Designing a Minibinder Against a Phage gp6-like Head-Tail Connector Protein

A helical methionine, touched by five side chains of the starting binder, lies at the center of this site. The target is a phage gp6-like head-tail connector protein from Sporolactobacillus, and the binder has 63 residues. All structures and binding effects here are computed estimates that only experiments could confirm.

Target sequence: MPLTVDTLKSQLRIDSTDDDAFISELLAEAQDYIIHSVDSTQDISVYETHLMFDRACALLVGHWYFNRQQSYTASRMLPLDIPFGVTEIISMLRGIMIITPDPTTTSTGGGF

Starting binder: SYEELKFDALLIAQDAKEMVIKDFDLIDKDYMIEALEEFLGKLPESWSEAREIVKETIEILQQ

Predicted complex (target, then binder):
Amino acid sequence: MPLTVDTLKSQLRIDSTDDDAFISELLAEAQDYIIHSVDSTQDISVYETHLMFDRACALLVGHWYFNRQQSYTASRMLPLDIPFGVTEIISMLRGIMIITPDPTTTSTGGGF
Amino acid sequence: SYEELKFDALLIAQDAKEMVIKDFDLIDKDYMIEALEEFLGKLPESWSEAREIVKETIEILQQ
């Protein structure tokens, strides 16, 4: 099931709708961050099949959402301080997403 | 907080096990074991539930 703003709000215990559009933007940024940290050559639809992708996105959104009010005078660069767990999830996703062909497997198959 | 981090680690461990079972044939097993061992090394020994799940997940990949 794809991660939604409502699912994020439930996990983060956010009760109001005032920030729904902002949370949606943070989710898109988190998804982009994870994809580019793991393997930018694979489509988001592949990432969305993995619960750990959604887990990492939720951790990032929560971190960025609650830190935005504490860091207004600082940089708007969101991933300056990554929450515990995200780096580890990125590493695990690399173990499933990095479809680096065996470098010794050079196919010389028939020519089409 | 400490209790939130402990809970997050448990969720990550559970998700990792589910992913390994579901996508076993798609995984670079040596790479995944190394990643799981690094994660395990960051878990305090008192977080035994998460640590057990991570150890079980590594065993799945080794078989």

That methionine is target Met92, met by binder Met19 of helix 1 and Met32, Ala35, Leu36 and Phe39 of helix 2. Binder Ile12 rests against target Leu59, Gly85 and Ile89, while binder Asp15 and Lys42 form salt bridges with target Arg55 and Glu88, respectively. Each variant alters the current lead, initially this starting binder.

1. L5R/A35S/F39W scores about level with the current lead and is not kept. In helix 2, Ser35 hydrogen-bonds to target Ser91 but loses alanine's packing, and Trp39 retains target Glu88 and Met92 while losing Phe84. Arg5 touches Phe84 as leucine did, and binder Lys42 stops packing against Glu88. Gains and losses may cancel.

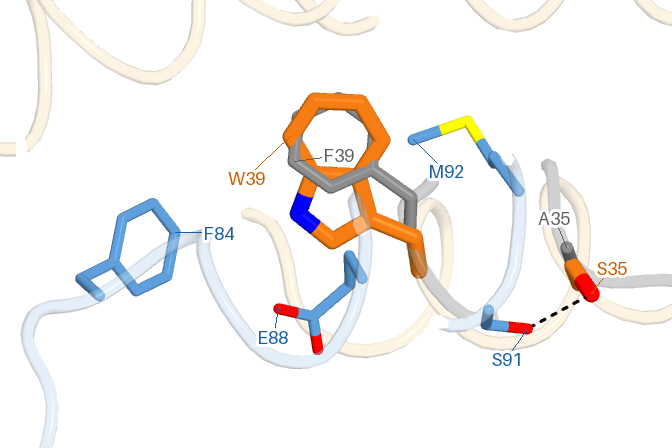
F39W and A35S near target Phe84, Glu88, Ser91 and Met92, with old side chains gray, new ones orange and target residues blue. These views use one predicted model apiece and draw its polar contacts as dashes; the text counts only contacts that most of the models share.

2. L11G/D28N makes no real difference to the score, so the current lead stays. Glycine in helix 1 gives up most of leucine's contact with target Arg55. In the loop, Asn28 keeps the backbone hydrogen bond to target Gly95 and adds packing with Ile99, possibly compensating.

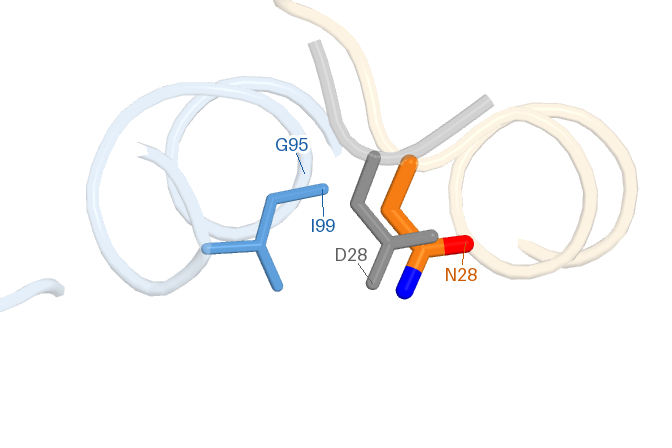
D28N beside target Gly95 and Ile99.

3. L5A/I12R is far inferior by the score, and no reliable binding pose emerges. Alanine shortens a side chain that covered target Phe84. Arginine puts a long, charged group where Ile12 met target Leu59, Gly85 and Ile89, a likely mismatch for that nonpolar patch.

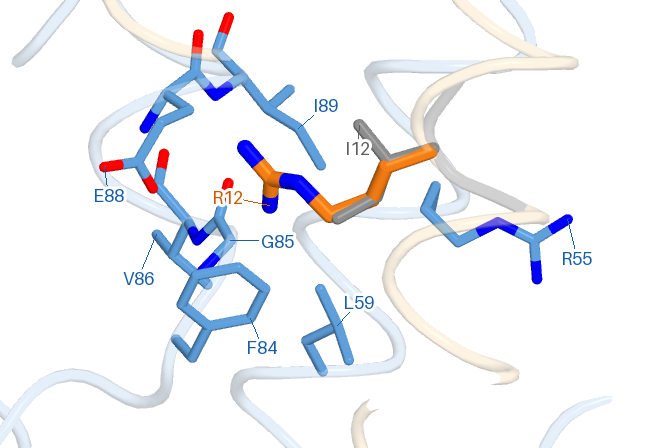
I12R overlaid on the earlier pose, near target Arg55, Leu59, Gly85 and Ile89.

4. With L26N/L43A, the score is again far inferior and the placement uncertain. Leu26, in helix 1, only grazed target Gly95 and Ile96, as loop residue Leu43 did Phe84. Such faint contacts do not explain the drop; the binder's own fold may suffer.

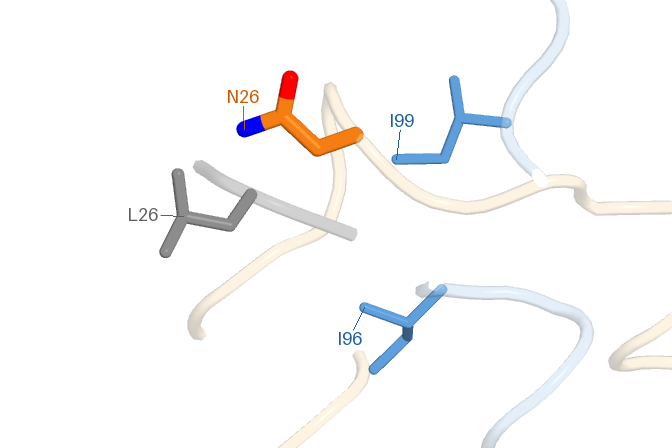
L26N near target Ile96 and Ile99.

5. D28N/L43I/T57A is superior by the score and becomes the current lead. Asn28 preserves the backbone bond to target Gly95, Ile43 still only brushes Phe84, and position 57 in helix 3 makes no lasting target contact before or after. The contacts leave the gain unexplained, and no single change can claim it.

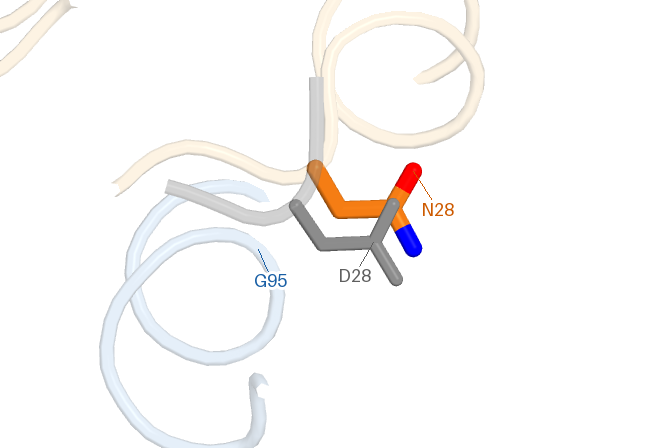
D28N next to target Gly95.

6. A9Y/L26Q/W47L proves inferior by the score. Tyr9 in helix 1 contacts target Phe84, as alanine already did. Gln26 retains only a faint touch on target Ile96, Leu47 loses tryptophan's slight contact with Phe84, and binder Ile12 parts from target Arg55. These small losses may add up.

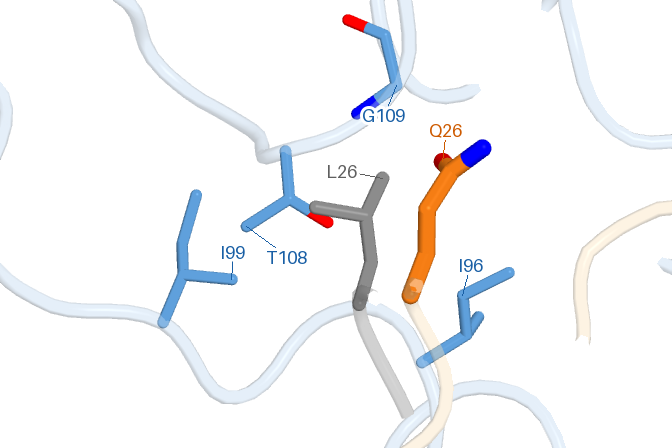
L26Q near target Ile96 and Ile99.

7. For L5M/I12D/A16V, the score is far inferior, with no dependable pose. Methionine keeps position 5 nonpolar, but aspartate brings charge to Ile12's largely hydrophobic patch. Branched valine may also crowd target Met52 and Met92, against which Ala16 of helix 1 fitted.

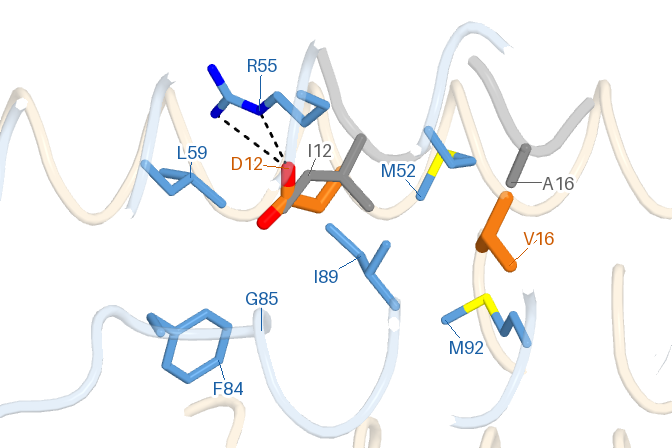
I12D and A16V among target Met52, Leu59, Gly85, Ile89 and Met92.

8. L11R/A16E is also far inferior by the score and cannot be placed confidently. Arg11 replaces a leucine lying against target Arg55, which could bring like charges together. Glu16 would set a carboxylate against target Met52 and Met92, neither of which can balance its charge.

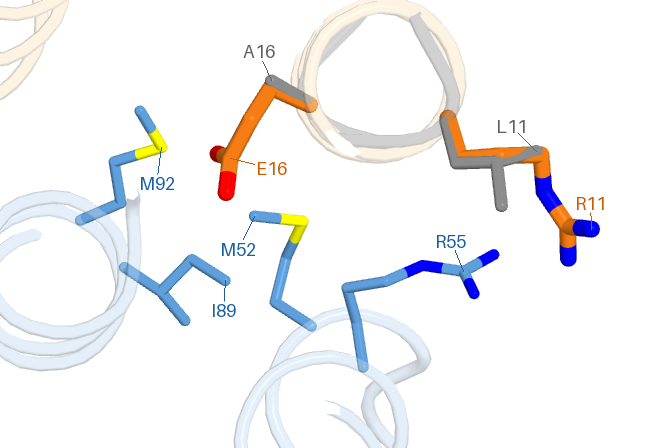
A16E and L11R superimposed on the earlier pose, with target Met52, Arg55, Ile89 and Met92.

9. N28L/Y31L/F39L leaves the score far inferior and the pose unresolved. Helix 2 loses two rings: Tyr31, which lay on target Arg94 and Gly95, and Phe39, which spanned Phe84, Glu88 and Met92. Leucines probably cover less of this surface, and Leu28 may disturb the loop bonded to Gly95.

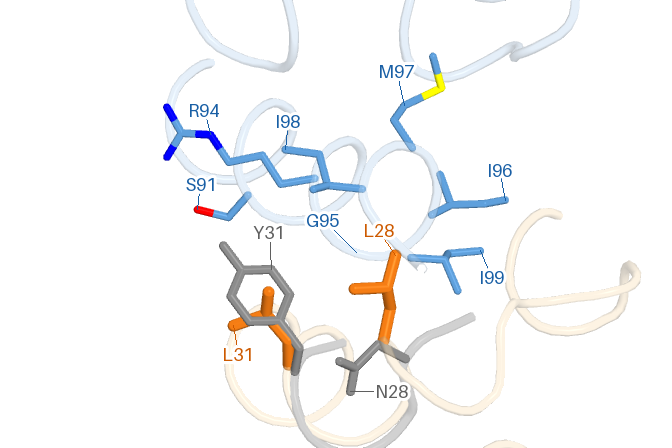
Y31L and N28L overlaid on the earlier pose, near target Arg94, Gly95 and Ile99.

10. L5M/L26K earns a superior score and takes over as the current lead. Met5 maintains the contact with target Phe84. Lys26 packs against target Ile96, where leucine only skimmed Gly95, Ile96 and Ile99. Lysine's long carbon chain may supply that packing while its charge stays in water, though either change could be responsible.

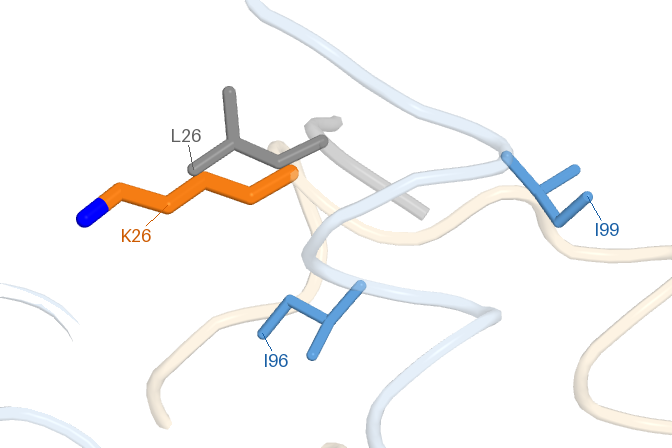
L26K beside target Ile96 and Ile99.

11. A16K/D23M is far inferior by the score, yielding no trustworthy pose. Ala16 lightly touched target Met52 and Met92, and lysine would add both bulk and charge there. Met23 replaces a helix 1 aspartate that rested on target Ile96, and its share of the loss is unknown.

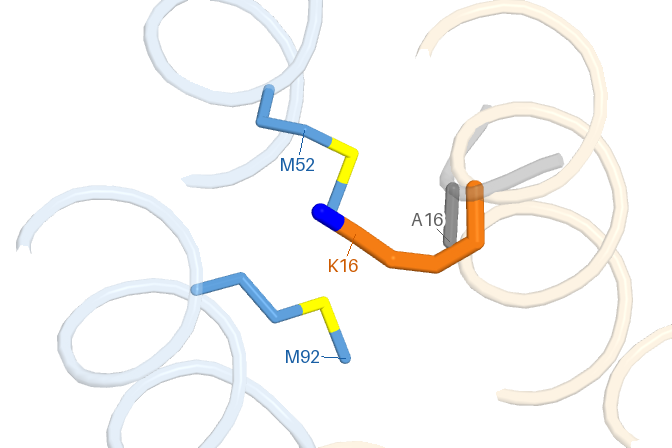
A16K set on the earlier pose, with target Met52 and Met92.

12. A16M/M19L comes out inferior by the score. Met16 packs against target Met52, Glu88 and Met92, and Leu19 adds Ile96 to its Met52 contact. Binder Tyr31 gains a hydrogen bond to target Ser91's backbone. However, binder Ile12, Glu18 and Asp23 lose target Gly85, Leu51 and Ile96, respectively, and binder Glu38 approaches the like-charged Glu88. Extra bulk at position 16 may unseat its neighbors.

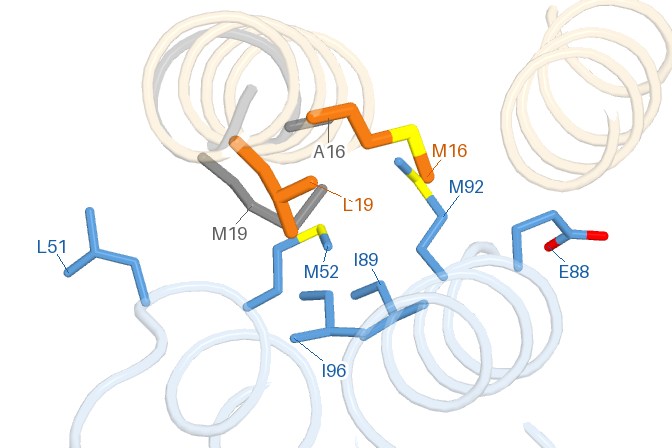
M19L and A16M near target Met52, Glu88, Met92 and Ile96.

13. The score for A9P/I12A is inferior, and the binder adopts a different pose. Position 9 moves from target Phe84 to Ile99, while position 12 leaves Arg55, Leu59, Gly85 and Ile89 for Ser91 and Met92. Proline may distort helix 1, and alanine is probably too small to anchor it as isoleucine did.

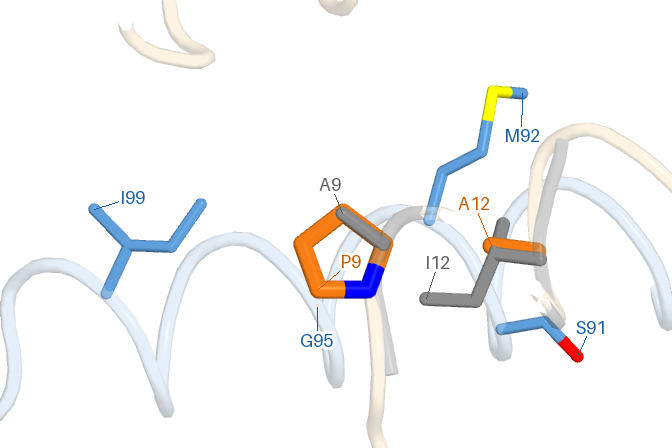
I12A and A9P near target Ser91, Met92 and Ile99, with the old binder laid onto the new pose.

14. D25E/E37Q/W47F is essentially tied with the current lead, which stays. Positions 25 and 37 have no persistent target contact in either form. Phe47 loses tryptophan's contact with target Phe84, while binder Asp15 and Met19 pick up target Met52 and Ile96, respectively. The Trp47 contact thus appears replaceable.

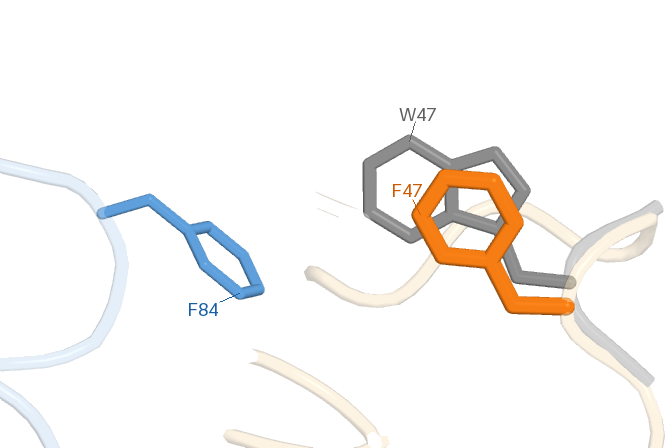
W47F near target Phe84.

15. E18L/D23H/Y31N is inferior by the score. Leu18 in helix 1 loosens glutamate's contact with target Leu51, while His23 keeps Ile96. Asn31 only grazes target Gly95, where tyrosine covered Arg94, Gly95 and Ile99. Losing that broad ring may outweigh binder Met19's added contacts with target Met92 and Ile96.

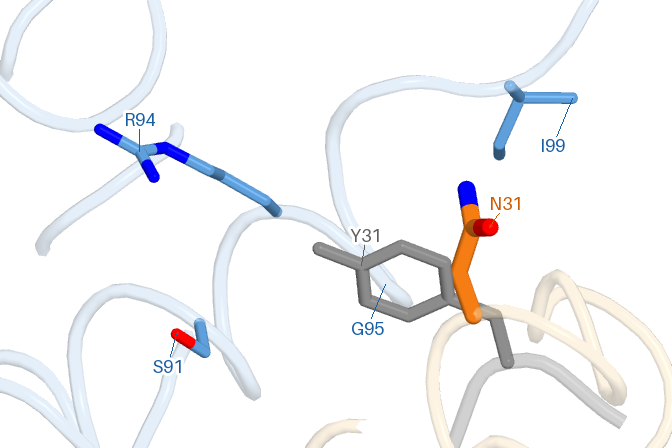
Y31N near target Arg94, Gly95 and Ile99.

16. A16H/N28Q/M32I gives a far inferior score and no convincing pose. Histidine may be too bulky beside target Met52 and Met92. Gln28 lengthens a residue that bonded to target Gly95 and touched Ile99 and Thr100, while branched Ile32 may fit Met92 and Gly95 less well than flexible methionine.

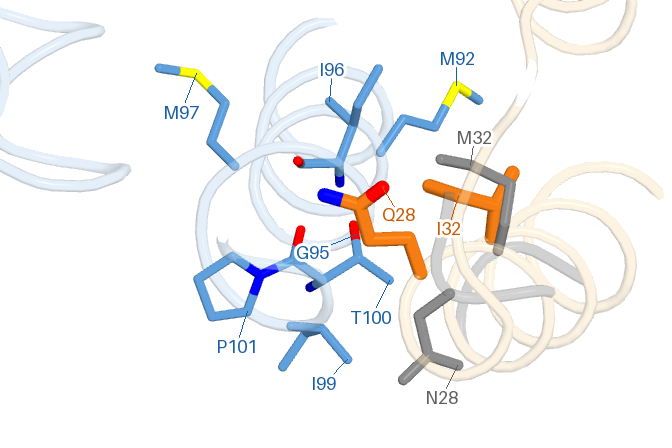
N28Q and M32I placed on the earlier pose, near target Met92, Gly95, Ile99 and Thr100.

17. By the score, A16F/E18N/N28W is far inferior, with its placement uncertain. Large rings replace Ala16, beside target Met52 and Met92, and Asn28, beside Gly95, Ile99 and Thr100, so crowding is plausible at both. Asn18 also shortens the side chain that reached target Leu51.

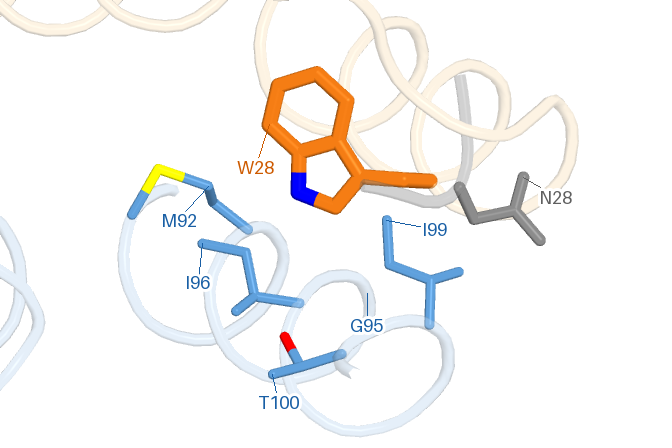
N28W near target Gly95, Ile99 and Thr100.

The best design is variant 10, carrying L5M/L26K/D28N/L43I/T57A relative to the start. It is far superior to the starting binder by the score, and its interface is predicted with confidence.

Final binder: SYEEMKFDALLIAQDAKEMVIKDFDKINKDYMIEALEEFLGKIPESWSEAREIVKEAIEILQQ

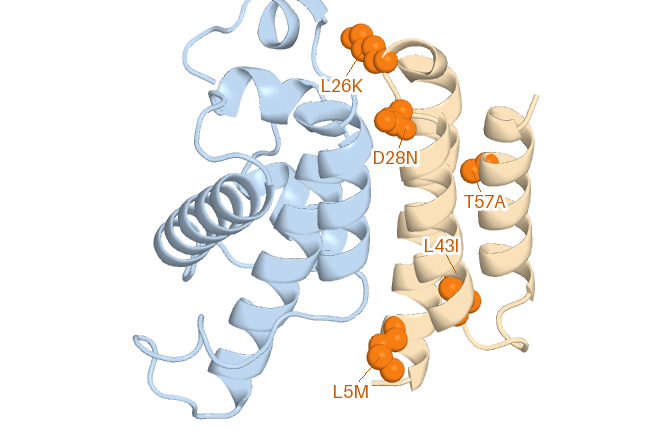
The final complex, with the target pale blue, the binder pale orange and side chains that differ from the start as orange spheres.

The predictions favor a largely nonpolar core, although grouped changes make each position's role an inference. On binder helix 1, they favor isoleucine at 12 against target Leu59, Gly85 and Ile89, small alanine at 16, and methionine at 19 against Met52. On helix 2, Met32, Ala35 and Leu36 cover target Met92, with aromatics preferred at 31, over Arg94 and Gly95, and at 39, over Glu88 and Met92.

At the edges, the models favor long side chains at binder positions 5 and 26, such as methionine on target Phe84 and lysine on Ile96. They also favor a compact asparagine or aspartate at 28, whose backbone bonds to target Gly95. Binder Asp15 and Lys42 supply salt bridges to target Arg55 and Glu88, though neither is tested by a change.

Predicted binding argues for avoiding charge or shrinkage at binder position 12, anything larger than alanine at 16, bulkier residues at 28, and loss of the ring at 31.